Designing a minibinder against a bacterial WYL domain-containing protein

The target, a bacterial WYL domain-containing protein or possibly one domain of it, had this sequence: MMNIMKWTKTMYRLFAFMILQDVFSSCDSWNPFEAQIIEDQINKYKTCLSSHQLNLIKFRVRKAKNNYKINLLENFQSQYWREIDRGEEMYPSIDYDQQIYDTWTKGVRLRKSVKMQYESITAGITTRIVDPYRTKAPYGIGYCHTNHEERKFRFDRIIEISLTNNSFVKPIKPKQNLWKTEIF

The starting design was a 72-residue minibinder: MLTEEEKIKREKMRIIINQLKKLKKEGLFGEDPNDPNKKELYEELLEVIDLAQENDLDADEFVDLFIKVFGS

Predicted starting complex, target first:
């Protein structure tokens, strides 16, 4: 790579949100809540950049928009990206009941605790009350009230699951380095 | 035949695109504007963007990857 510039985190963020703004403005599902989040982020990041950096980002956004709208079928160098997408399929899938996934994910979305029967390797079948924080299929990640800590739960080990009426507040999560967790 | 550097780069891009696809599927573009998970999804998006920058993905490559997920 020639020199010129390694983008700062702020420049990447501004670019990403300016592209999201363009994509959302083109969608039938555009809504004021999404628009406000995106605009707030754009305004925040603009204040941290020089005029030169802003001009570079604006230029790259215009270039991306033109390529997206004019050469959509070939803009991704489709063979290269198709190979990247196929890499997802190199990991064995774990079969699980779709109803389990749906109930867990609804709990995450609604911030409702779930009650479930879970087969753990060490404890056998136990009943757990869990505050579901995230869905990372084939896992759900949440706060287990039995263990008093955040745990991963494999969806194929959940025998039964139901939403409760108990709401929870998700704690502020420290920034994670997803790169170290996902690279083999 | 791919070099080791190319294999590492492909794996990094695979991880990033999978995280972006997951965010899109989980409702980053969902129809419920009051979904309490929206703020959290955008925070996760910032983590993925930072990961791409921290691992020296080319700006043009990031652009193409981002548009591949959100531009379709």
């Amino acid at each position: 790579m020639m020199n010129i510039m390694k983008w700062t985190k702020t420049m990447y963020r501004l670019f990403a949100f300016m592209i999201l703004q363009d994509v959302f403005s083109s969608c039938d599902s555009w809504n004021p809540f999404e628009a406000q989040i995106i605009e707030d982020q754009i305004n925040k990041y603009k204040t941290c950049l020089s005029s030169h950096q802003l001009n570079l980002i604006k230029f790259r956004v215009r270039k991306a928009k033109n390529n997206y709208k004019i050469n959509l079928l070939e803009n991704f160098q489709s063979q290269y990206w198709r190979e990247i997408d196929r890499g997802e399929e190199m990991y064995p899938s774990i079969d699980y009941d779709q109803q389990i996934y749906d109930t867990w994910t609804k709990g995450v979305r609604l911030r409702k605790s779930v009650k479930m029967q879970y087969e753990s390797i060490t404890a056998g079948i136990t009943t757990r009350i869990v505050d579901p924080y995230r869905t990372k299929a084939p896992y759900g990640i949440g706060y287990c009230h039995t263990n008093h800590e955040e745990r991963k739960f494999r969806f194929d080990r959940i025998i039964e699951i139901s939403l409760t009426n108990n709401s929870f507040v998700k704690p502020i999560k420290p920034k994670q380095n997803l790169w170290k967790t996902e690279i083999f | 035949m791919l070099t080791e550097e190319e294999k590492i780069k492909r794996e990094k891009m695979r991880i990033i695109i999978n995280q972006l696809k997951k965010l899109k599927k989980e409702g980053l573009f969902g129809e419920d504007p009051n979904d309490p998970n929206k703020k959290e999804l955008y925070e996760e998006l910032l983590e993925v963007i930072d990961l791409a920058q921290e691992n020296d993905l080319d700006a043009d490559e990031f652009v193409d990857l981002f548009i591949k997920v959100f531009g379709s």

The target site was mostly helical. It offered a hydrophobic surface running from Trp7 through Tyr12, Phe15, Ala16 and Phe17 to Leu20 and Phe24, with Phe33 and Ile37 also exposed to the binder. Its charged residues included Lys9, Arg13, Glu34 and Arg60. The starting binder met it with helices 2 and 3 and nearby loops.

All structures and binding effects described here were predicted, and none was measured. Each variant was made from the best design so far, called the template, and compared with it. Mutations always refer to the binder.

1. D56W with E61F was disfavored by the calculation, and the template was kept. Loop residue Asp56 had formed a salt bridge with target Lys6, while Glu61 in helix 3 had no steady partner. The variant could not be placed reliably on the target. Tryptophan cannot form that salt bridge, but either mutation could have been responsible.

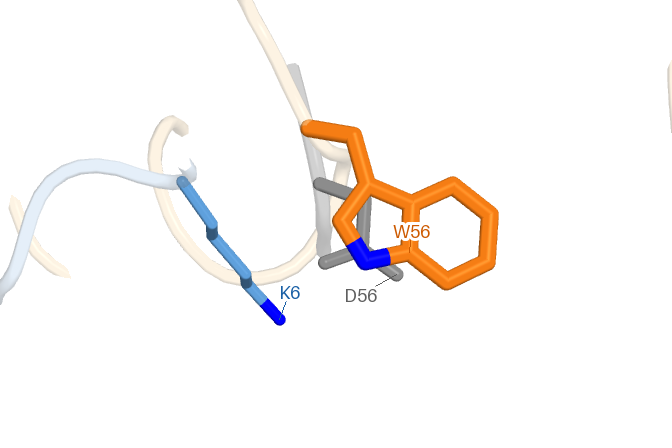
D56W is laid onto the earlier pose near target Lys6, with the old side chain in gray, the new one in orange and target residues in blue. Dashes in these pictures mark polar contacts in a single prediction; some don't hold up in repeat predictions, and the text doesn't count them.

2. The calculation favored I49M with A59P, and this variant became the template. In helix 2, Ile49 had touched target Tyr12, Arg13 and Ala16; as the binder shifted, Met49 lay against Arg13 and Phe17. In helix 3, Ala59 had touched only target Trp7, whereas Pro59 also reached Ile4, Tyr12 and Phe15. Proline's ring against this aromatic cluster may have helped offset the loss of the Asp56 salt bridge, though the two mutations were not separated.

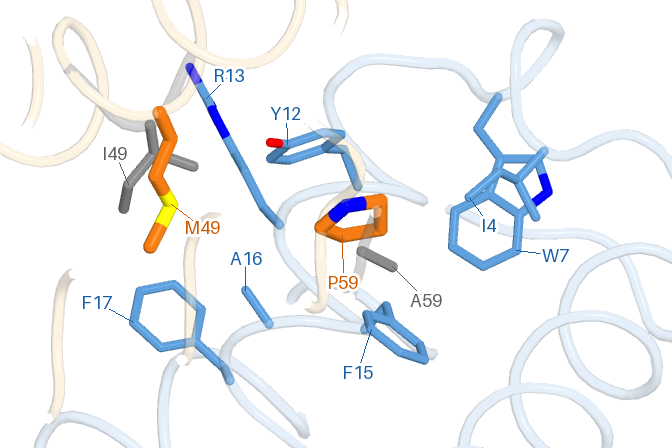
I49M and A59P, with the old binder laid onto the new pose, appear among target Trp7, Tyr12, Arg13, Phe15 and Phe17.

3. M49V with D50E was strongly disfavored and was dropped. Met49 had covered target Arg13 and Phe17, and its helix 2 neighbor Asp50 had touched Lys9 and paired with Arg13. No dependable pose emerged. Valine has less reach than methionine, and glutamate holds its charge one carbon farther out, so either could have upset the fit around Arg13.

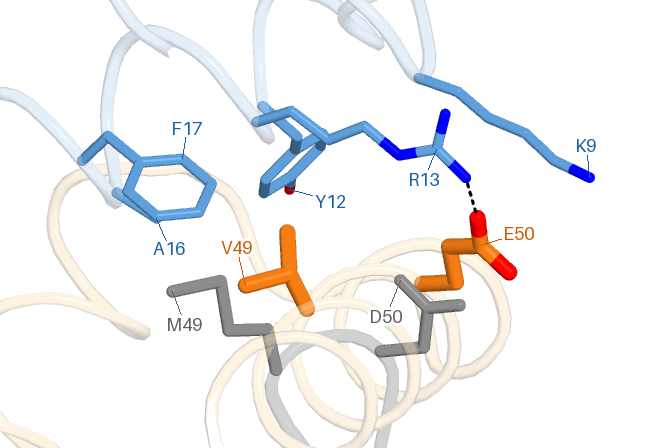
M49V and D50E are shown with target Lys9, Tyr12, Arg13, Ala16 and Phe17.

4. L46V with F62Q made no clear difference, so the template stayed. In helix 2, Val46 kept leucine's contacts with target Arg13 and Phe17. In helix 3, Gln62 still lay against target Tyr12, as phenylalanine had, and added a hydrogen bond to it. Gains and losses elsewhere may have balanced as the binder moved.

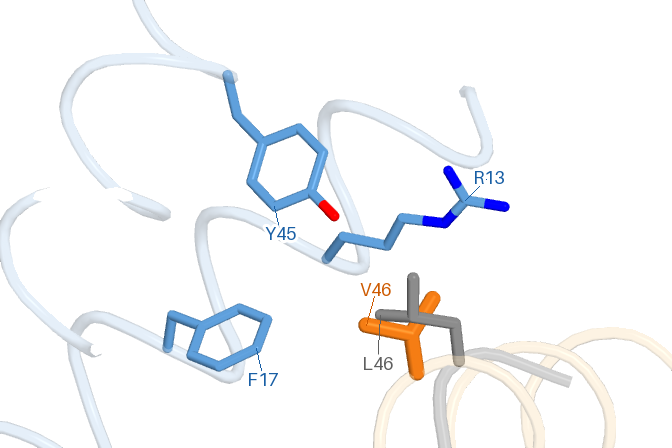
L46V is shown beside target Arg13, Phe17 and Tyr45.

5. E31H with D60E was favored and carried forward. Loop position 31 only grazed target Asn31, before and after. In helix 3, Glu60 kept aspartate's contact with target Phe15 and its salt bridge to Arg60, and added a backbone hydrogen bond with target Tyr68. The longer acid may have suited this spot, but the pose also moved and neither mutation was tested alone.

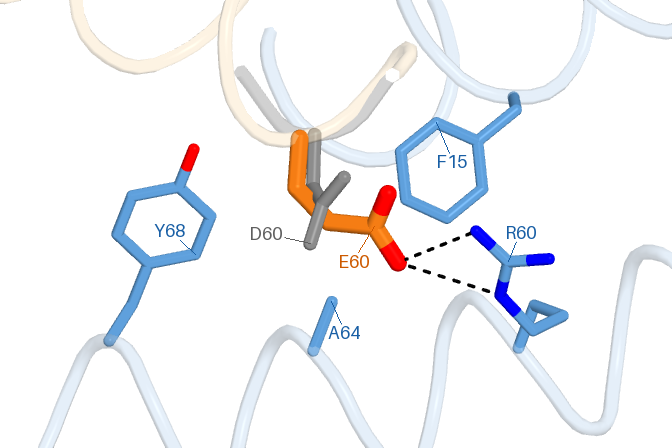
D60E is shown with target Phe15, Arg60, Ala64 and Tyr68.

6. Q53H was neither favored nor disfavored, and the template was unchanged. Gln53 in helix 2 had hydrogen-bonded to the backbone of target Trp7 and rested on Tyr12. Histidine, also a hydrogen-bond donor, did both and additionally packed against Trp7, Thr8 and Lys9. The wider contact brought no predicted benefit.

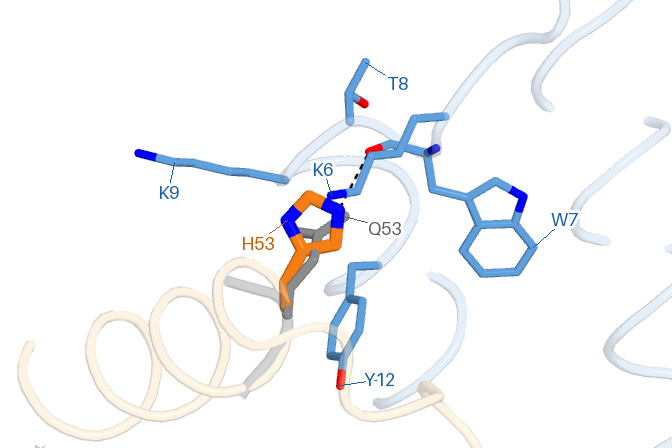
Q53H, with the old binder laid onto the new pose, appears beside target Trp7, Thr8, Lys9 and Tyr12.

7. The calculation favored D35N with L46I, giving a new template. Loop position 35 had no steady target contact in either form, and Ile46 touched the same target Arg13 and Phe17 as leucine. These contacts did not explain the gain. The accompanying shift may have contributed, since binder Glu54 formed a salt bridge with target Lys9.

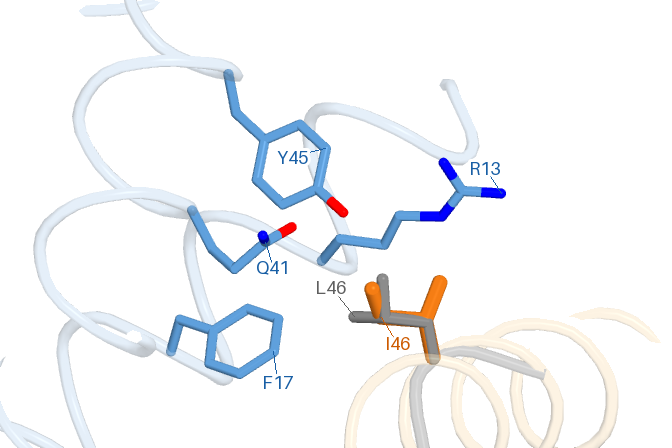
L46I, with the old binder laid onto the new pose, appears near target Arg13, Phe17, Gln41 and Tyr45.

8. Q53H, made on this newer template, again left the prediction about level and was not kept. Histidine preserved glutamine's hydrogen bond to the target Trp7 backbone and spread its contacts from Tyr12 to Lys6 through Lys9. The two residues appeared interchangeable here, perhaps because both supplied that bond.

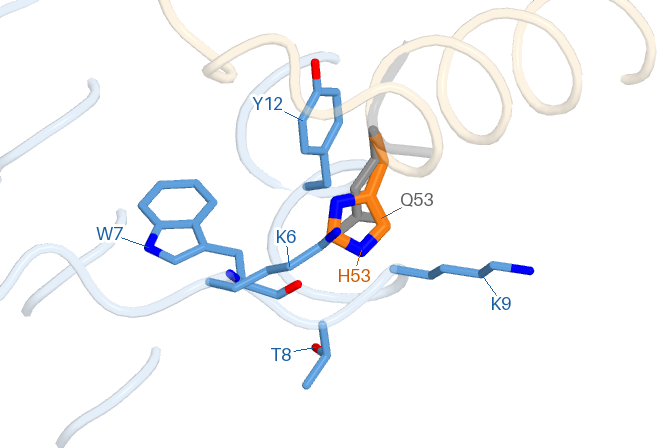
Q53H is shown with target Lys6, Trp7, Thr8, Lys9 and Tyr12, the old binder laid onto the new pose.

9. L65N was favored by the calculation and joined the template. Leu65 in helix 3 had touched target Trp81, outside the main site, whereas Asn65 had no steady partner. The binder resettled, bringing Ala52 onto target Tyr12 and Gln53 onto Thr8 and Lys9, while losing a few contacts, including a backbone hydrogen bond from Asp58 to Tyr12. Giving up a peripheral hydrophobic contact may have allowed better seating at the main site.

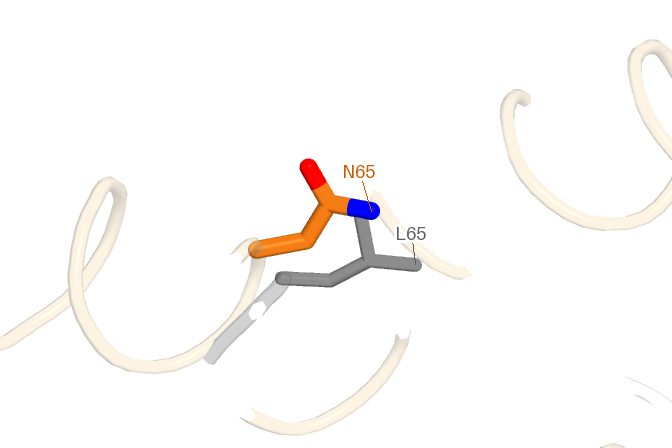
L65N is shown with the old binder laid onto the new pose and no target residue near enough to draw.

10. Q53L with P59M was heavily disfavored, leaving the template in place. Gln53 had bonded to the target Trp7 backbone, and Pro59 had nestled against Trp7, Tyr12 and Phe15. The variant had no trustworthy pose. Leucine's side chain cannot hydrogen-bond, and methionine replaces a compact, rigid ring with a flexible chain; either change could have been costly.

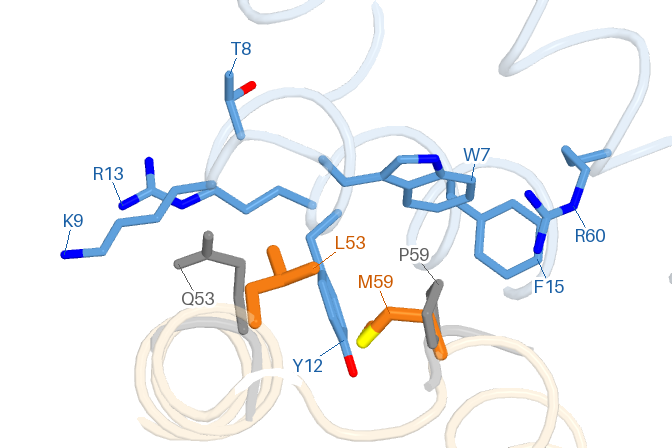
Q53L and P59M are laid onto the earlier pose near target Trp7, Lys9, Tyr12 and Phe15.

11. The calculation strongly disfavored E40K with D50E, and the pair was discarded. Glu40 in helix 2 had no steady target contact, while Asp50 had touched target Lys9 and paired with Arg13. No reliable pose was found. Because variant 3 also carried D50E, suspicion fell on the longer acid, although the charge reversal at position 40 could have contributed.

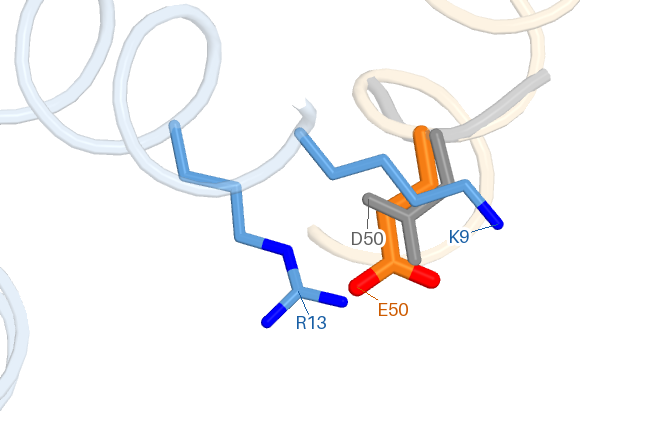
D50E is laid onto the earlier pose beside target Lys9 and Arg13.

12. Q53H, E54D, D58T and G71F together were favored and became the template. His53 matched glutamine's contacts. Next to it, Asp54 kept the salt bridge to target Lys9 but lost glutamate's packing there. In the loop, Asp58 had only brushed target Tyr12, and Thr58 restored the backbone hydrogen bond. Near the end of helix 3, Gly71 had barely reached target Phe24, whereas Phe71 covered Val23 and Cys27. That added hydrophobic contact was a plausible source of the gain, and Q53H alone had twice been neutral, but no single mutation could be credited.

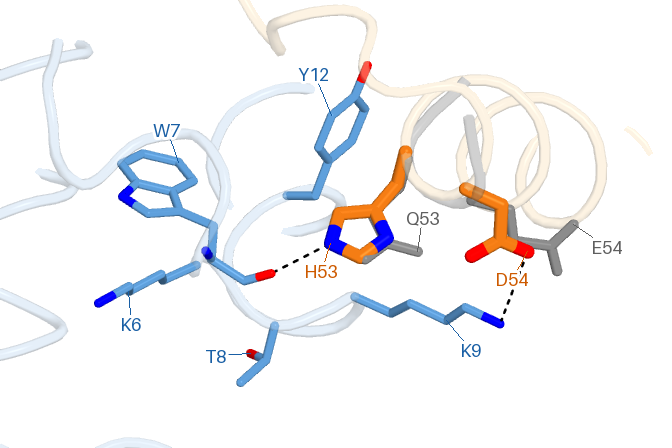
Q53H and E54D are shown with target Lys6, Trp7, Thr8, Lys9 and Tyr12.

13. A52S with V63I was sharply disfavored and was not adopted. Ala52 in helix 2 had rested on target Tyr12, a contact that serine lost. Val63 in helix 3 had sat against target Phe15, Ala16 and Ile19, but Ile63 ended up on Arg13 and Phe17. Binder Tyr42 also left target Phe17. Added polarity at 52 or added bulk at 63 may have displaced the binder.

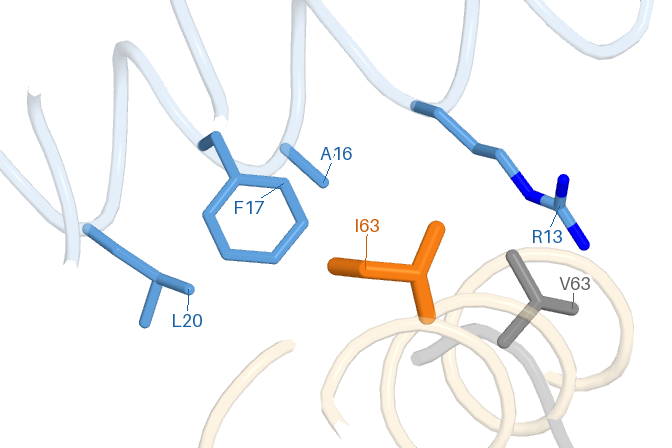
V63I, with the old binder laid onto the new pose, appears near target Arg13, Ala16, Phe17 and Leu20.

14. D50W with F66M was strongly disfavored by the calculation, so the template stood. Asp50 had paired with target Arg13, and Phe66 in helix 3 had packed against target Leu20. The variant's placement was too uncertain to assign contacts. Tryptophan put a bulky, neutral ring beside two basic residues, a likely penalty, though losing the ring at 66 may also have mattered.

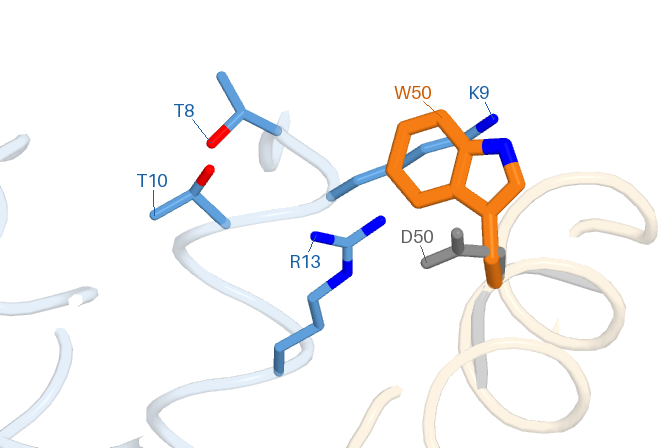
D50W is laid onto the earlier pose near target Thr8, Lys9, Thr10 and Arg13.

15. The calculation disfavored P33E with K38E, and the template was retained. Loop residue Pro33 had only skimmed target Asn31, and Glu33 had no steady contact. Lys38 in helix 2 had touched target Phe33 and formed a salt bridge with Glu34; Glu38 kept only Phe33. Binder Phe29 and Tyr42 also lost their hydrogen bonds to Glu34, consistent with repulsion between two acids, although P33E could have shared the cost.

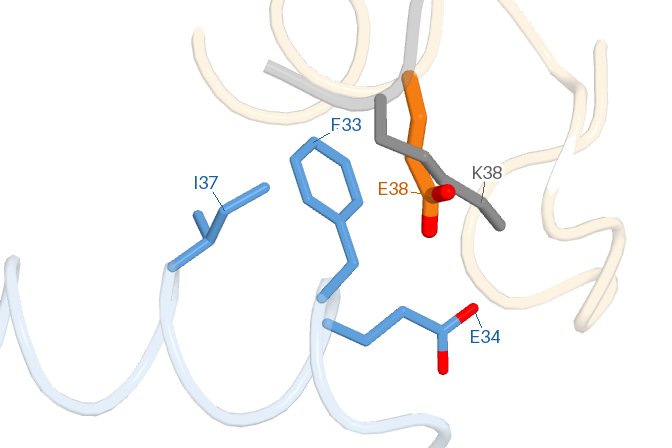
K38E is shown with target Phe33, Glu34 and Ile37.

The best design overall was variant 12, which had a confidently modelled interface and was strongly favored over the start: MLTEEEKIKREKMRIIINQLKKLKKEGLFGHDPNNPNKKELYEELIEVMDLAHDNDLTPEEFVDNFIKVFFS

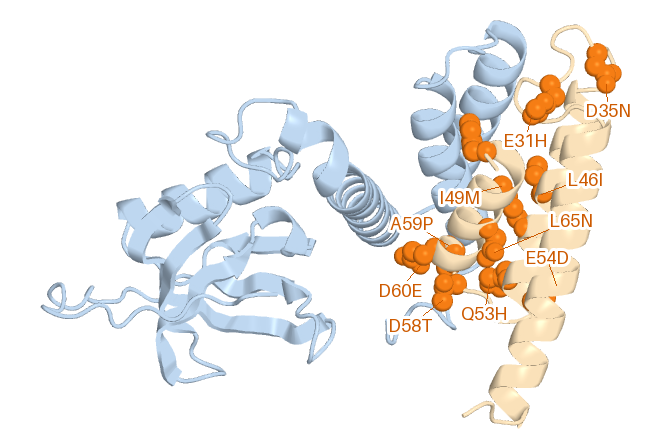
The final complex is shown with the target in pale blue, the binder in pale orange and side chains that differ from the start as orange spheres.

The predictions favored a hydrophobic binder face flanked by matching charges, though most mutations were tested in groups. Binder Ala52, Pro59, Phe62 and Val63 covered the target surface around Trp7, Tyr12, Phe15 and Ala16. Tyr42, Ile46 and Met49 gathered on target Phe17, while Phe29, Phe66 and Phe71 covered the stretch from Leu20 to Cys27. Position 46 accepted leucine, valine or isoleucine, and glutamine was tolerated at 62 alongside Val46.

Among polar positions, the predictions favored aspartate at binder position 50 for target Arg13, acids at 54 and 60 for target Lys9 and Arg60, and lysine at 38 for target Glu34. Position 53 suited glutamine or histidine, both able to bond to the target Trp7 backbone. At peripheral position 65, asparagine was preferred to leucine.

The clearest change to avoid was replacing Asp50, since every variant that did so was strongly disfavored, even when the charge was kept. The predictions also argued against an acid facing target Glu34, against replacing Gln53 and Pro59 with flexible hydrophobic residues, and against combining a polar residue at 52 with extra bulk at 63.